A binder for this site has to cover exposed aromatic and aliphatic side chains on a small beta sheet and its loops, while also accommodating the acidic, basic and polar groups scattered among them. The target was an S1 RNA-binding domain-containing protein from Streptomyces griseus, and the starting binder was a helical miniprotein of 87 residues.

Target sequence: MPAERTWLGALDVQAGLVTTGQVTKLIPFGAFIRIADGIEGLVHNTQFRDEPVEDPGQIVSEGDEITVRIVEVDLVHRRLALSARNLPQSGKRST

Starting binder: SKEEEEELFRMLLSLIRKSGFKSIEDFFWQFYVVFKEEGVKSKEEAKKILSREMKNLFDKNGISEDIREKLLDFLADIAWEYYKKNQ

However plausible they seem, all structures and binding effects here were computed, not measured. Each mutant carried one swap in the binder and was compared with the incumbent, the best design up to that point.

## Tryptophan 29 to asparagine

The binder's Trp29, in helix 2, lay across the target's Glu72, Asp74, Arg79, Leu80 and Ala81. Swapping it for asparagine was predicted to weaken binding severely. The mutant could not be placed reliably on the target, probably because a small amide cannot cover the broad surface that an indole ring does.

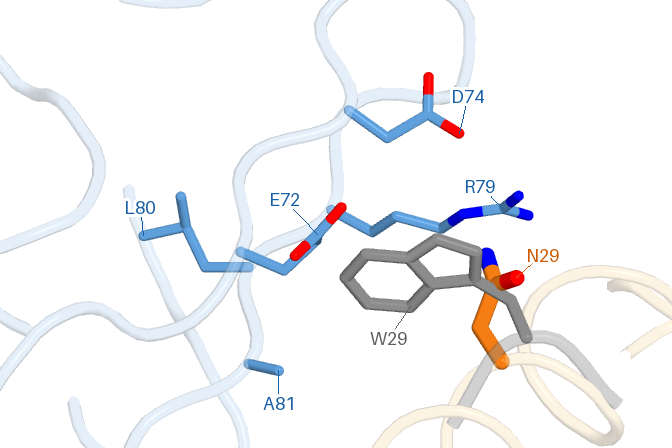
Tryptophan 29 to asparagine, overlaid on the earlier pose near the target's Glu72, Asp74, Arg79, Leu80 and Ala81, with the old side chain gray, the new one orange and target residues blue. In every panel, a dashed line is a polar contact in that particular model; the text goes by what most predictions agree on, which may be fewer bonds.

## Leucine 57 to isoleucine

In helix 3, the binder's Leu57 rested against the target's Phe29. With isoleucine there, predicted affinity was lower. The new side chain still met Phe29 and also reached the target's Pro28, so the contacts do not explain the loss. Branching next to the backbone may have suited the helix less well.

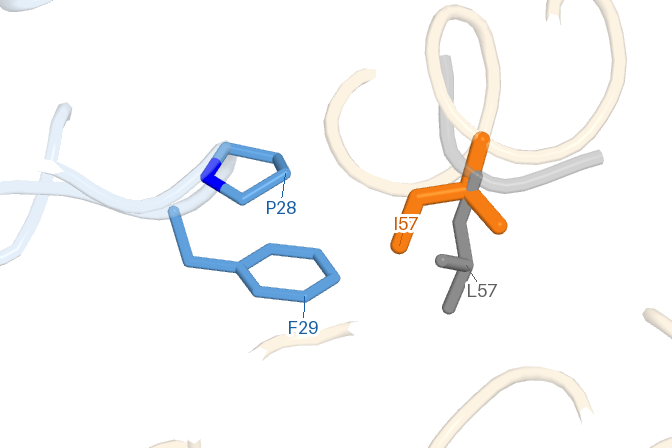
Leucine 57 to isoleucine, with the target's Pro28 and Phe29.

## Arginine 52 to lysine

Arg52, also in binder helix 3, leaned on the target's Pro52. The lysine mutant came out behind in the prediction. Lysine kept the charge but made no lasting contact with the target, suggesting that arginine's reach and flat guanidinium group were what counted.

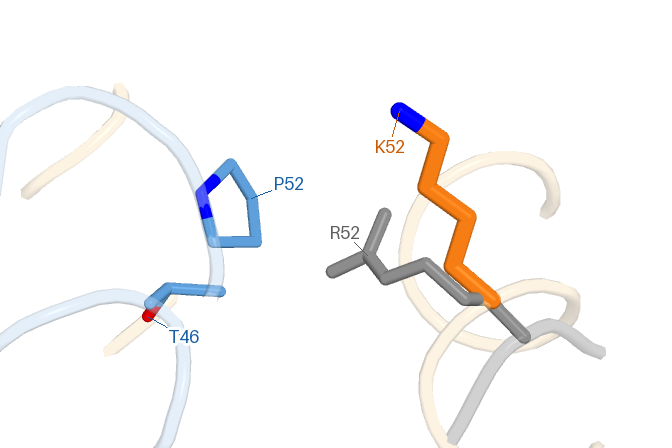
Arginine 52 to lysine, with the target's Thr46 and Pro52.

## Serine 19 to glutamine

The binder's Ser19 sat at the end of helix 1, against the target's Phe29. A swap to glutamine was expected to hurt badly. No dependable bound structure emerged, so the cause was uncertain, though the position may need serine's compact shape and hydroxyl.

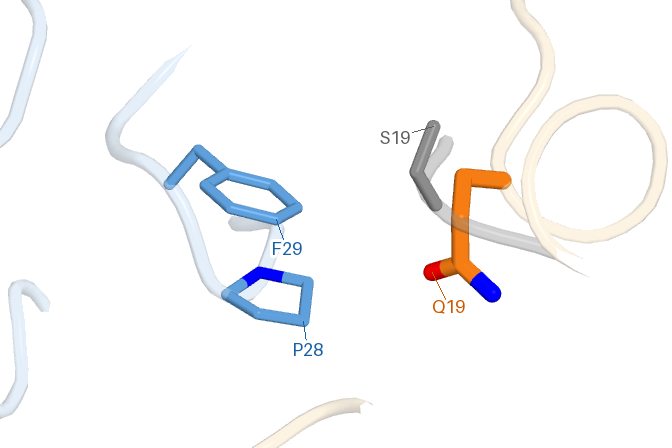
Serine 19 to glutamine, overlaid on the earlier pose near the target's Pro28 and Phe29.

## Glutamate 53 to aspartate

From helix 3, the binder's Glu53 touched the target's Phe29 and His44 and hydrogen-bonded to its Asn45. Shortening it to aspartate was predicted to strengthen binding, and this mutant became the incumbent. Asp53 gave up Phe29 and Asn45 but stayed against His44 and formed a hydrogen bond with it. The shorter chain probably held the carboxylate at a better distance from the imidazole ring.

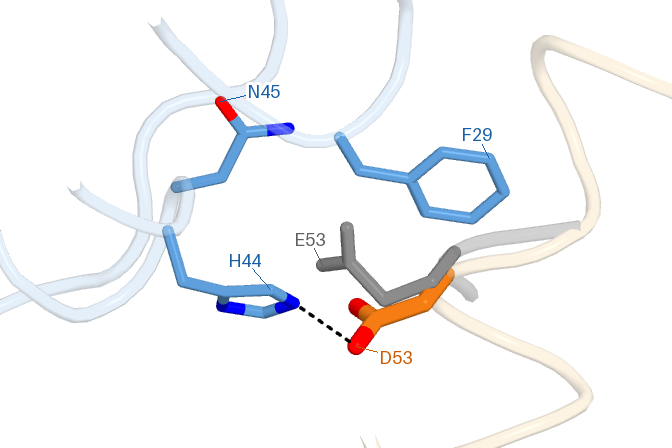
Glutamate 53 to aspartate, with the target's Phe29, His44 and Asn45.

## Glutamine 30 to asparagine

The binder's Gln30, in helix 2, lay against the target's Leu42 and His44. The asparagine mutant had lower predicted affinity. Its amide only grazed those residues, so the missing methylene may have loosened the fit in this design.

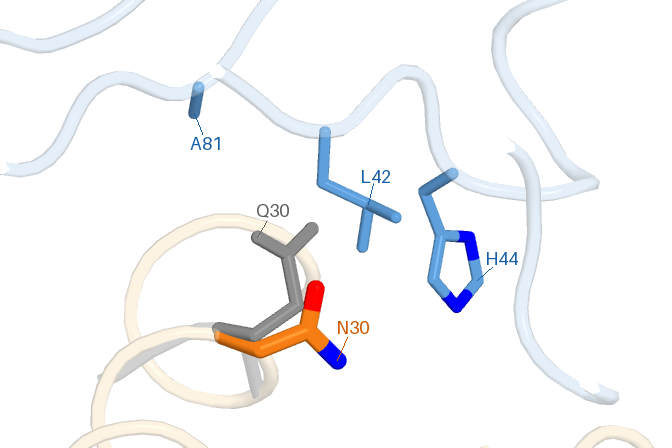
Glutamine 30 to asparagine, with the target's Leu42, His44 and Ala81.

## Serine 19 to alanine

This swap removed the hydroxyl from the binder's Ser19, next to the target's Phe29. The mutant fell far behind in the prediction. Ala19 still touched Phe29, and the binder's Gln30 gained a hydrogen bond to the backbone of target Leu80, but binder Phe21 lost target Leu42 and binder Leu57 lost Phe29. Since both a larger and a smaller residue fared poorly, size alone was an unlikely explanation. The hydroxyl may have helped shape the turn out of helix 1.

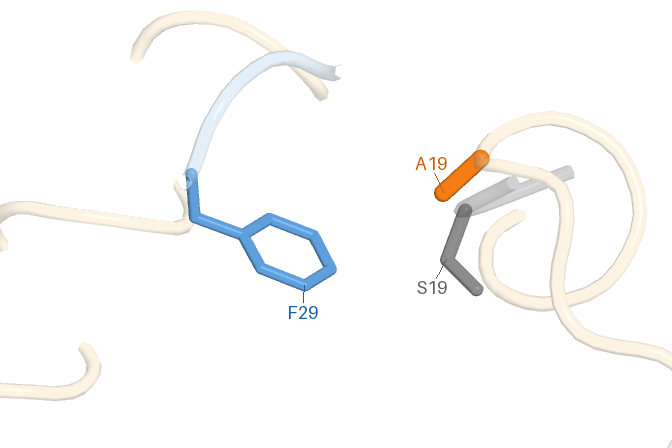
Serine 19 to alanine, with the target's Phe29.

## Glutamate 37 to methionine

In the incumbent, Glu37 of helix 2 only brushed the target's Gln47 and Val71. Methionine was expected to help, and the swap was carried forward alongside Asp53. Met37 settled against both target residues, plausibly because a flexible, uncharged chain could approach the valine without the cost of stripping water from a carboxylate.

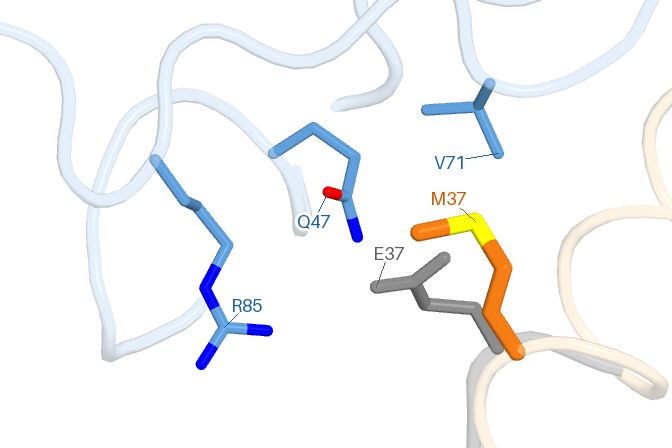
Glutamate 37 to methionine, with the target's Gln47, Val71 and Arg85.

## Lysine 2 to valine

Lys2, at the start of binder helix 1, had no persistent contact with the target. Changing it to valine left predicted affinity essentially unchanged, and the incumbent stayed. Valine made no such contact either, as suited a position away from the interface.

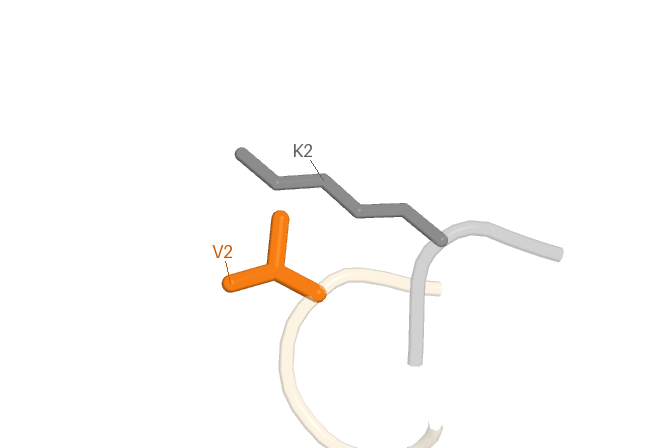
Lysine 2 to valine, with no target residue near enough to be drawn.

## Phenylalanine 21 to leucine

From the loop between helices 1 and 2, the binder's Phe21 nestled among the target's Ile27, Phe29, Phe32 and Leu42. Predicted affinity was much lower with leucine. Leu21 kept Ile27 and Phe29 but no longer reached Phe32 or Leu42. Being hydrophobic was apparently not enough, and the patch seemed to need the span of the ring.

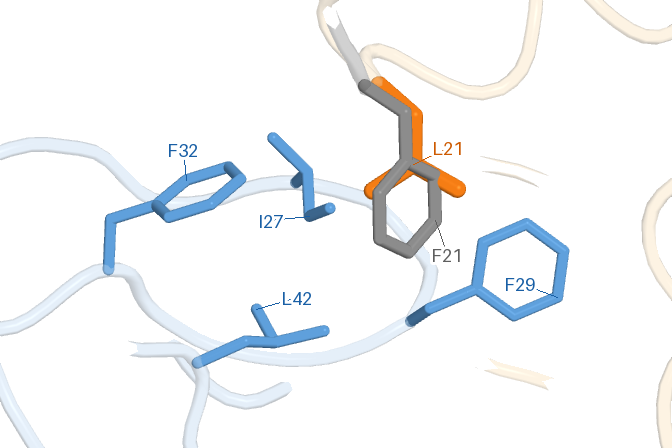
Phenylalanine 21 to leucine, with the target's Ile27, Phe29, Phe32 and Leu42.

## Glutamine 30 to phenylalanine

The binder's Gln30, now resting on the target's Leu42, was swapped for phenylalanine. This was predicted to weaken binding. The ring met the target's Leu42 and His44, while binder Glu38 gained contact with target Thr46 and binder Asp53 with His44. However, the binder's Met54 and Leu57 both came away from target Phe29, so the added bulk may have displaced helix 3.

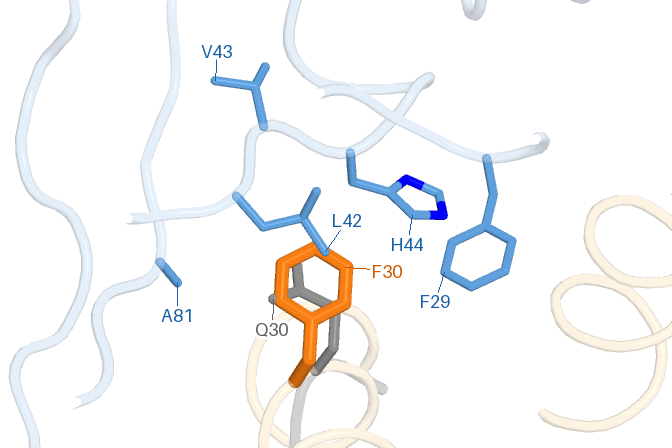
Glutamine 30 to phenylalanine, with the target's Phe29, Leu42, Val43, His44 and Ala81.

## Glutamate 25 to aspartate

Early in helix 2, the binder's Glu25 formed a salt bridge with the target's Arg79. The aspartate mutant came out ahead in the prediction and became the incumbent, retaining Asp53 and Met37. The salt bridge survived, and the binder's Gln30 shifted from target Leu42 to His44. These contacts offered no clear reason for the gain, although a shorter acid may give up less freedom on pairing with arginine.

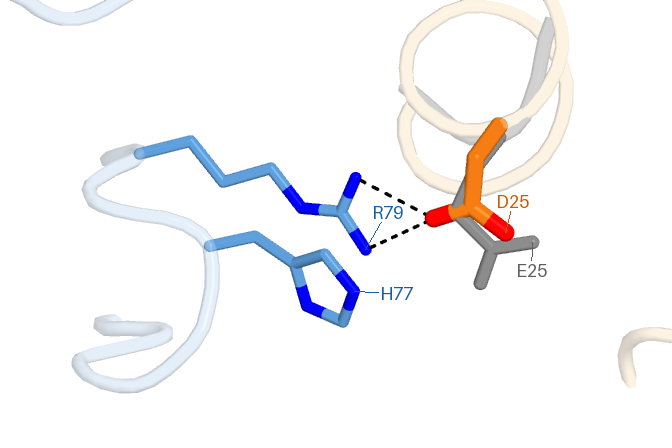
Glutamate 25 to aspartate, with the target's His77 and Arg79.

## Glutamate 38 to methionine

Glu38, late in binder helix 2, made only glancing contact with the target's Thr46. Methionine here was predicted to weaken binding sharply. It too merely skimmed Thr46. The binder's Asn56 lost its hydrogen bond to the backbone of target Pro28, while binder Gln30 picked up target Leu42 and binder Arg52 picked up target Pro52. The lost charge may have mattered, since Glu38 had paired with the target's Arg85 in the starting design, though that bridge was absent from the incumbent.

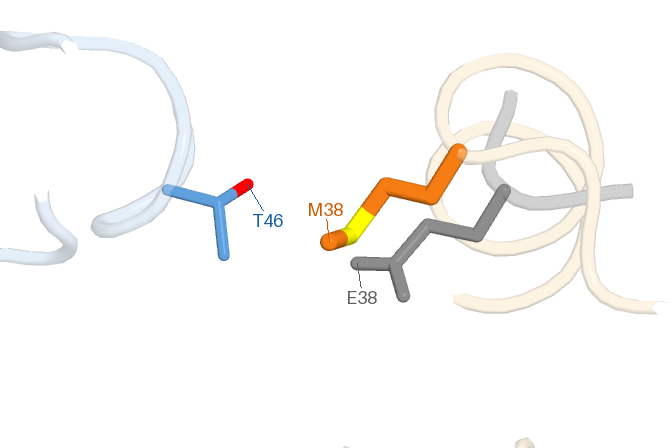
Glutamate 38 to methionine, with the target's Thr46.

## Methionine 37 to glutamate

The binder's Met37, by now touching only the target's Gln47, was returned to glutamate. The two designs came out about level in the prediction, and methionine was kept. Glu37 hydrogen-bonded to Gln47, perhaps making up for the lost packing. Methionine's earlier advantage therefore seemed to depend on the surrounding design, and should be treated with caution.

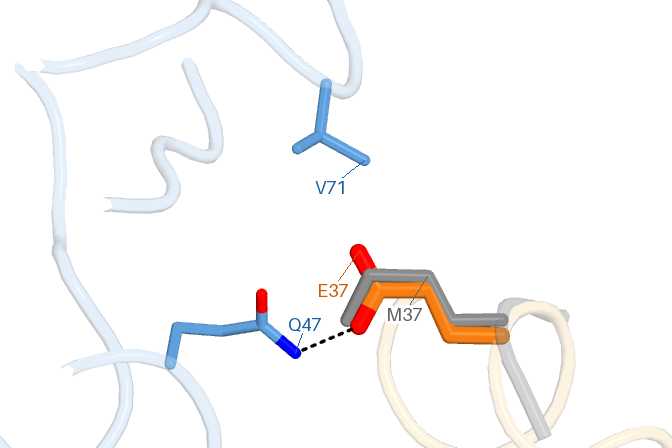
Methionine 37 to glutamate, with the target's Gln47 and Val71.

## Phenylalanine 27 to tyrosine

The binder's Phe27, in helix 2, pressed against the target's Phe29. Adding a hydroxyl to make tyrosine was expected to hurt greatly. Tyr27 kept that contact, but binder Phe21 lost target Phe32, binder Phe31 lost target Phe29, and binder Gln30 moved from target His44 to Leu42. New bonds from the binder's Glu38 to the target's Gln47 and Arg85 did not compensate. A polar group in this hydrophobic cluster probably pushed its neighbors out of place.

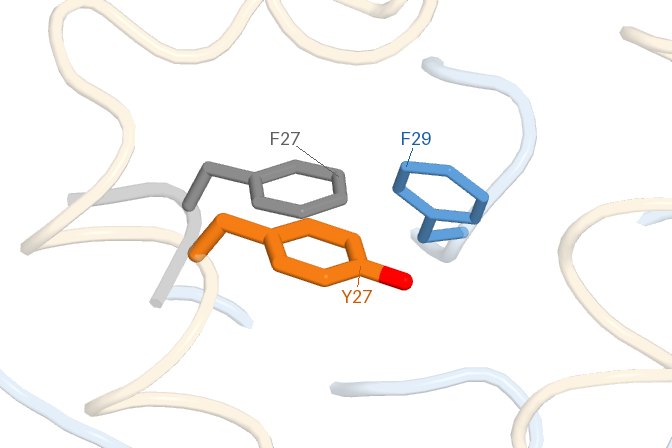
Phenylalanine 27 to tyrosine, with the target's Phe29.

## Glutamine 30 to asparagine, with Asp25 and Met37

The binder's Gln30 now touched the target's Phe29 and His44, and was again swapped for asparagine. Predicted affinity hardly moved, so glutamine stayed. Asn30 made only faint contact with the target's Phe29, Leu42 and His44. It fell short much as before, and the contacts did not show why this design tolerated it.

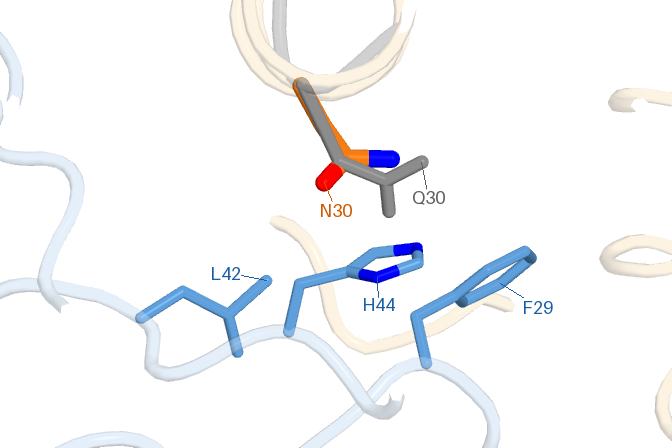
Glutamine 30 to asparagine, with the target's Phe29, Leu42 and His44.

## Serine 19 to alanine, with Asp25 and Met37

Still beside the target's Phe29, the binder's Ser19 was changed to alanine in the current incumbent. Predicted affinity was once more far lower. Ala19 stayed against Phe29, but binder Phe21 lost target Phe32 and binder Asn56 lost its bond to the backbone of target Pro28. The binder's Gln30, Glu38 and Arg52 gained contacts with the target's Leu42, Arg85 and Pro52, respectively. Both alanine mutants disturbed Phe21, consistent with the hydroxyl helping to position that loop.

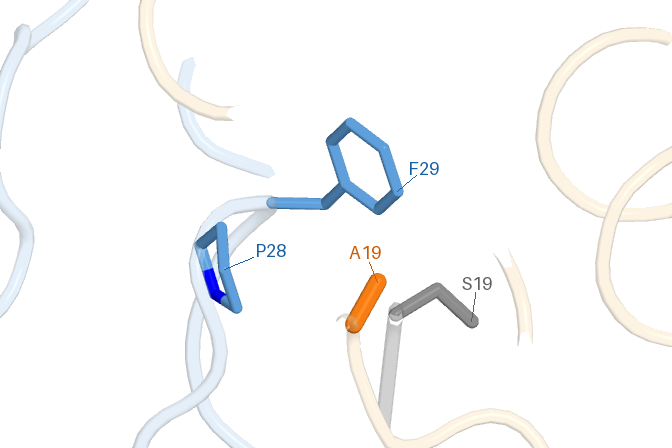
Serine 19 to alanine, with the target's Pro28 and Phe29.

## Glutamate 38 to arginine

This swap reversed the charge of the binder's Glu38, which lightly touched the target's Thr46. The mutant came out behind in the prediction. Arg38 found no stable partner, although binder Gln30 regained target Leu42. Both replacements at position 38 removed an acid, suggesting that negative charge was useful there. Charge alone could not explain why methionine fared worse than arginine.

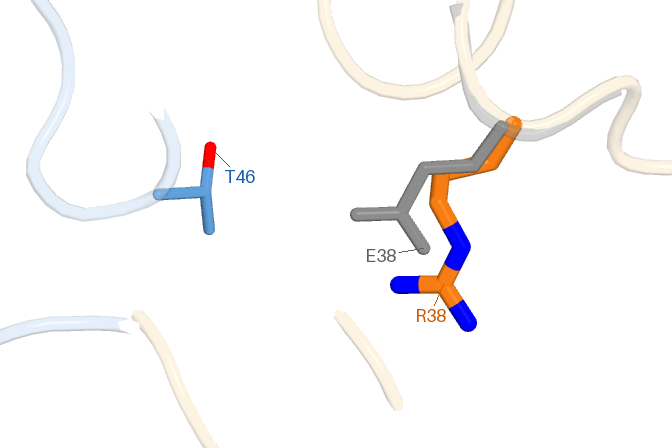
Glutamate 38 to arginine, with the target's Thr46.

## The resulting design

The best design carried glutamate 25 to aspartate, glutamate 37 to methionine and glutamate 53 to aspartate. It came out far ahead of the start in the prediction, with a confidently modelled interface.

Final binder: SKEEEEELFRMLLSLIRKSGFKSIDDFFWQFYVVFKMEGVKSKEEAKKILSRDMKNLFDKNGISEDIREKLLDFLADIAWEYYKKNQ

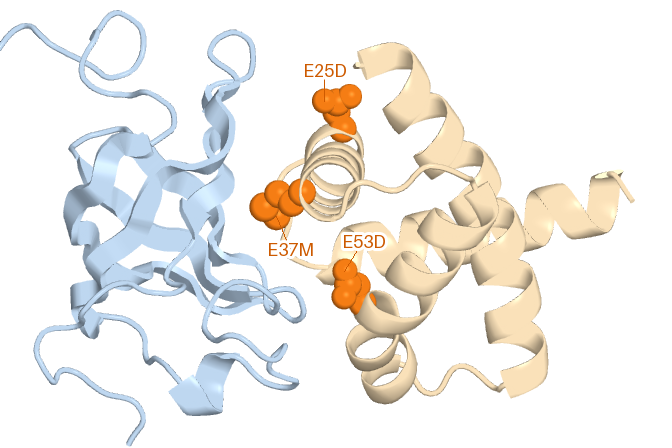
The whole final complex, with the target pale blue, the binder pale orange and the side chains that differ from the start as orange spheres.

## What the target wants

The predictions favored large aromatic side chains on two target surfaces: binder Trp29 across Glu72, Asp74 and Arg79 to Ala81, and binder Phe21 over Ile27, Phe29, Phe32 and Leu42. They also favored a closely fitted, mostly hydrophobic collar around the target's Phe29, with serine at binder position 19, phenylalanine at 27 and leucine at 57. The binder's Phe31 and Met54 completed that collar but were not varied.

Around this core, the predictions preferred short acids, with binder Asp53 facing target His44 and binder Asp25 facing target Arg79. Glutamate was best kept at binder position 38, and arginine at 52. Position 30 suited glutamine, with asparagine tolerated in only one setting, while position 37 accepted either methionine or glutamate in the final design.

The swaps predicted to hurt, and so to be avoided, were shrinking Trp29 or Phe21, replacing Ser19, adding a hydroxyl at 27 or a ring at 30, moving the branch at 57, putting lysine at 52 and removing the acid at 38. New contacts at the rim did not rescue a modelled interface whose hydrophobic center had been disturbed.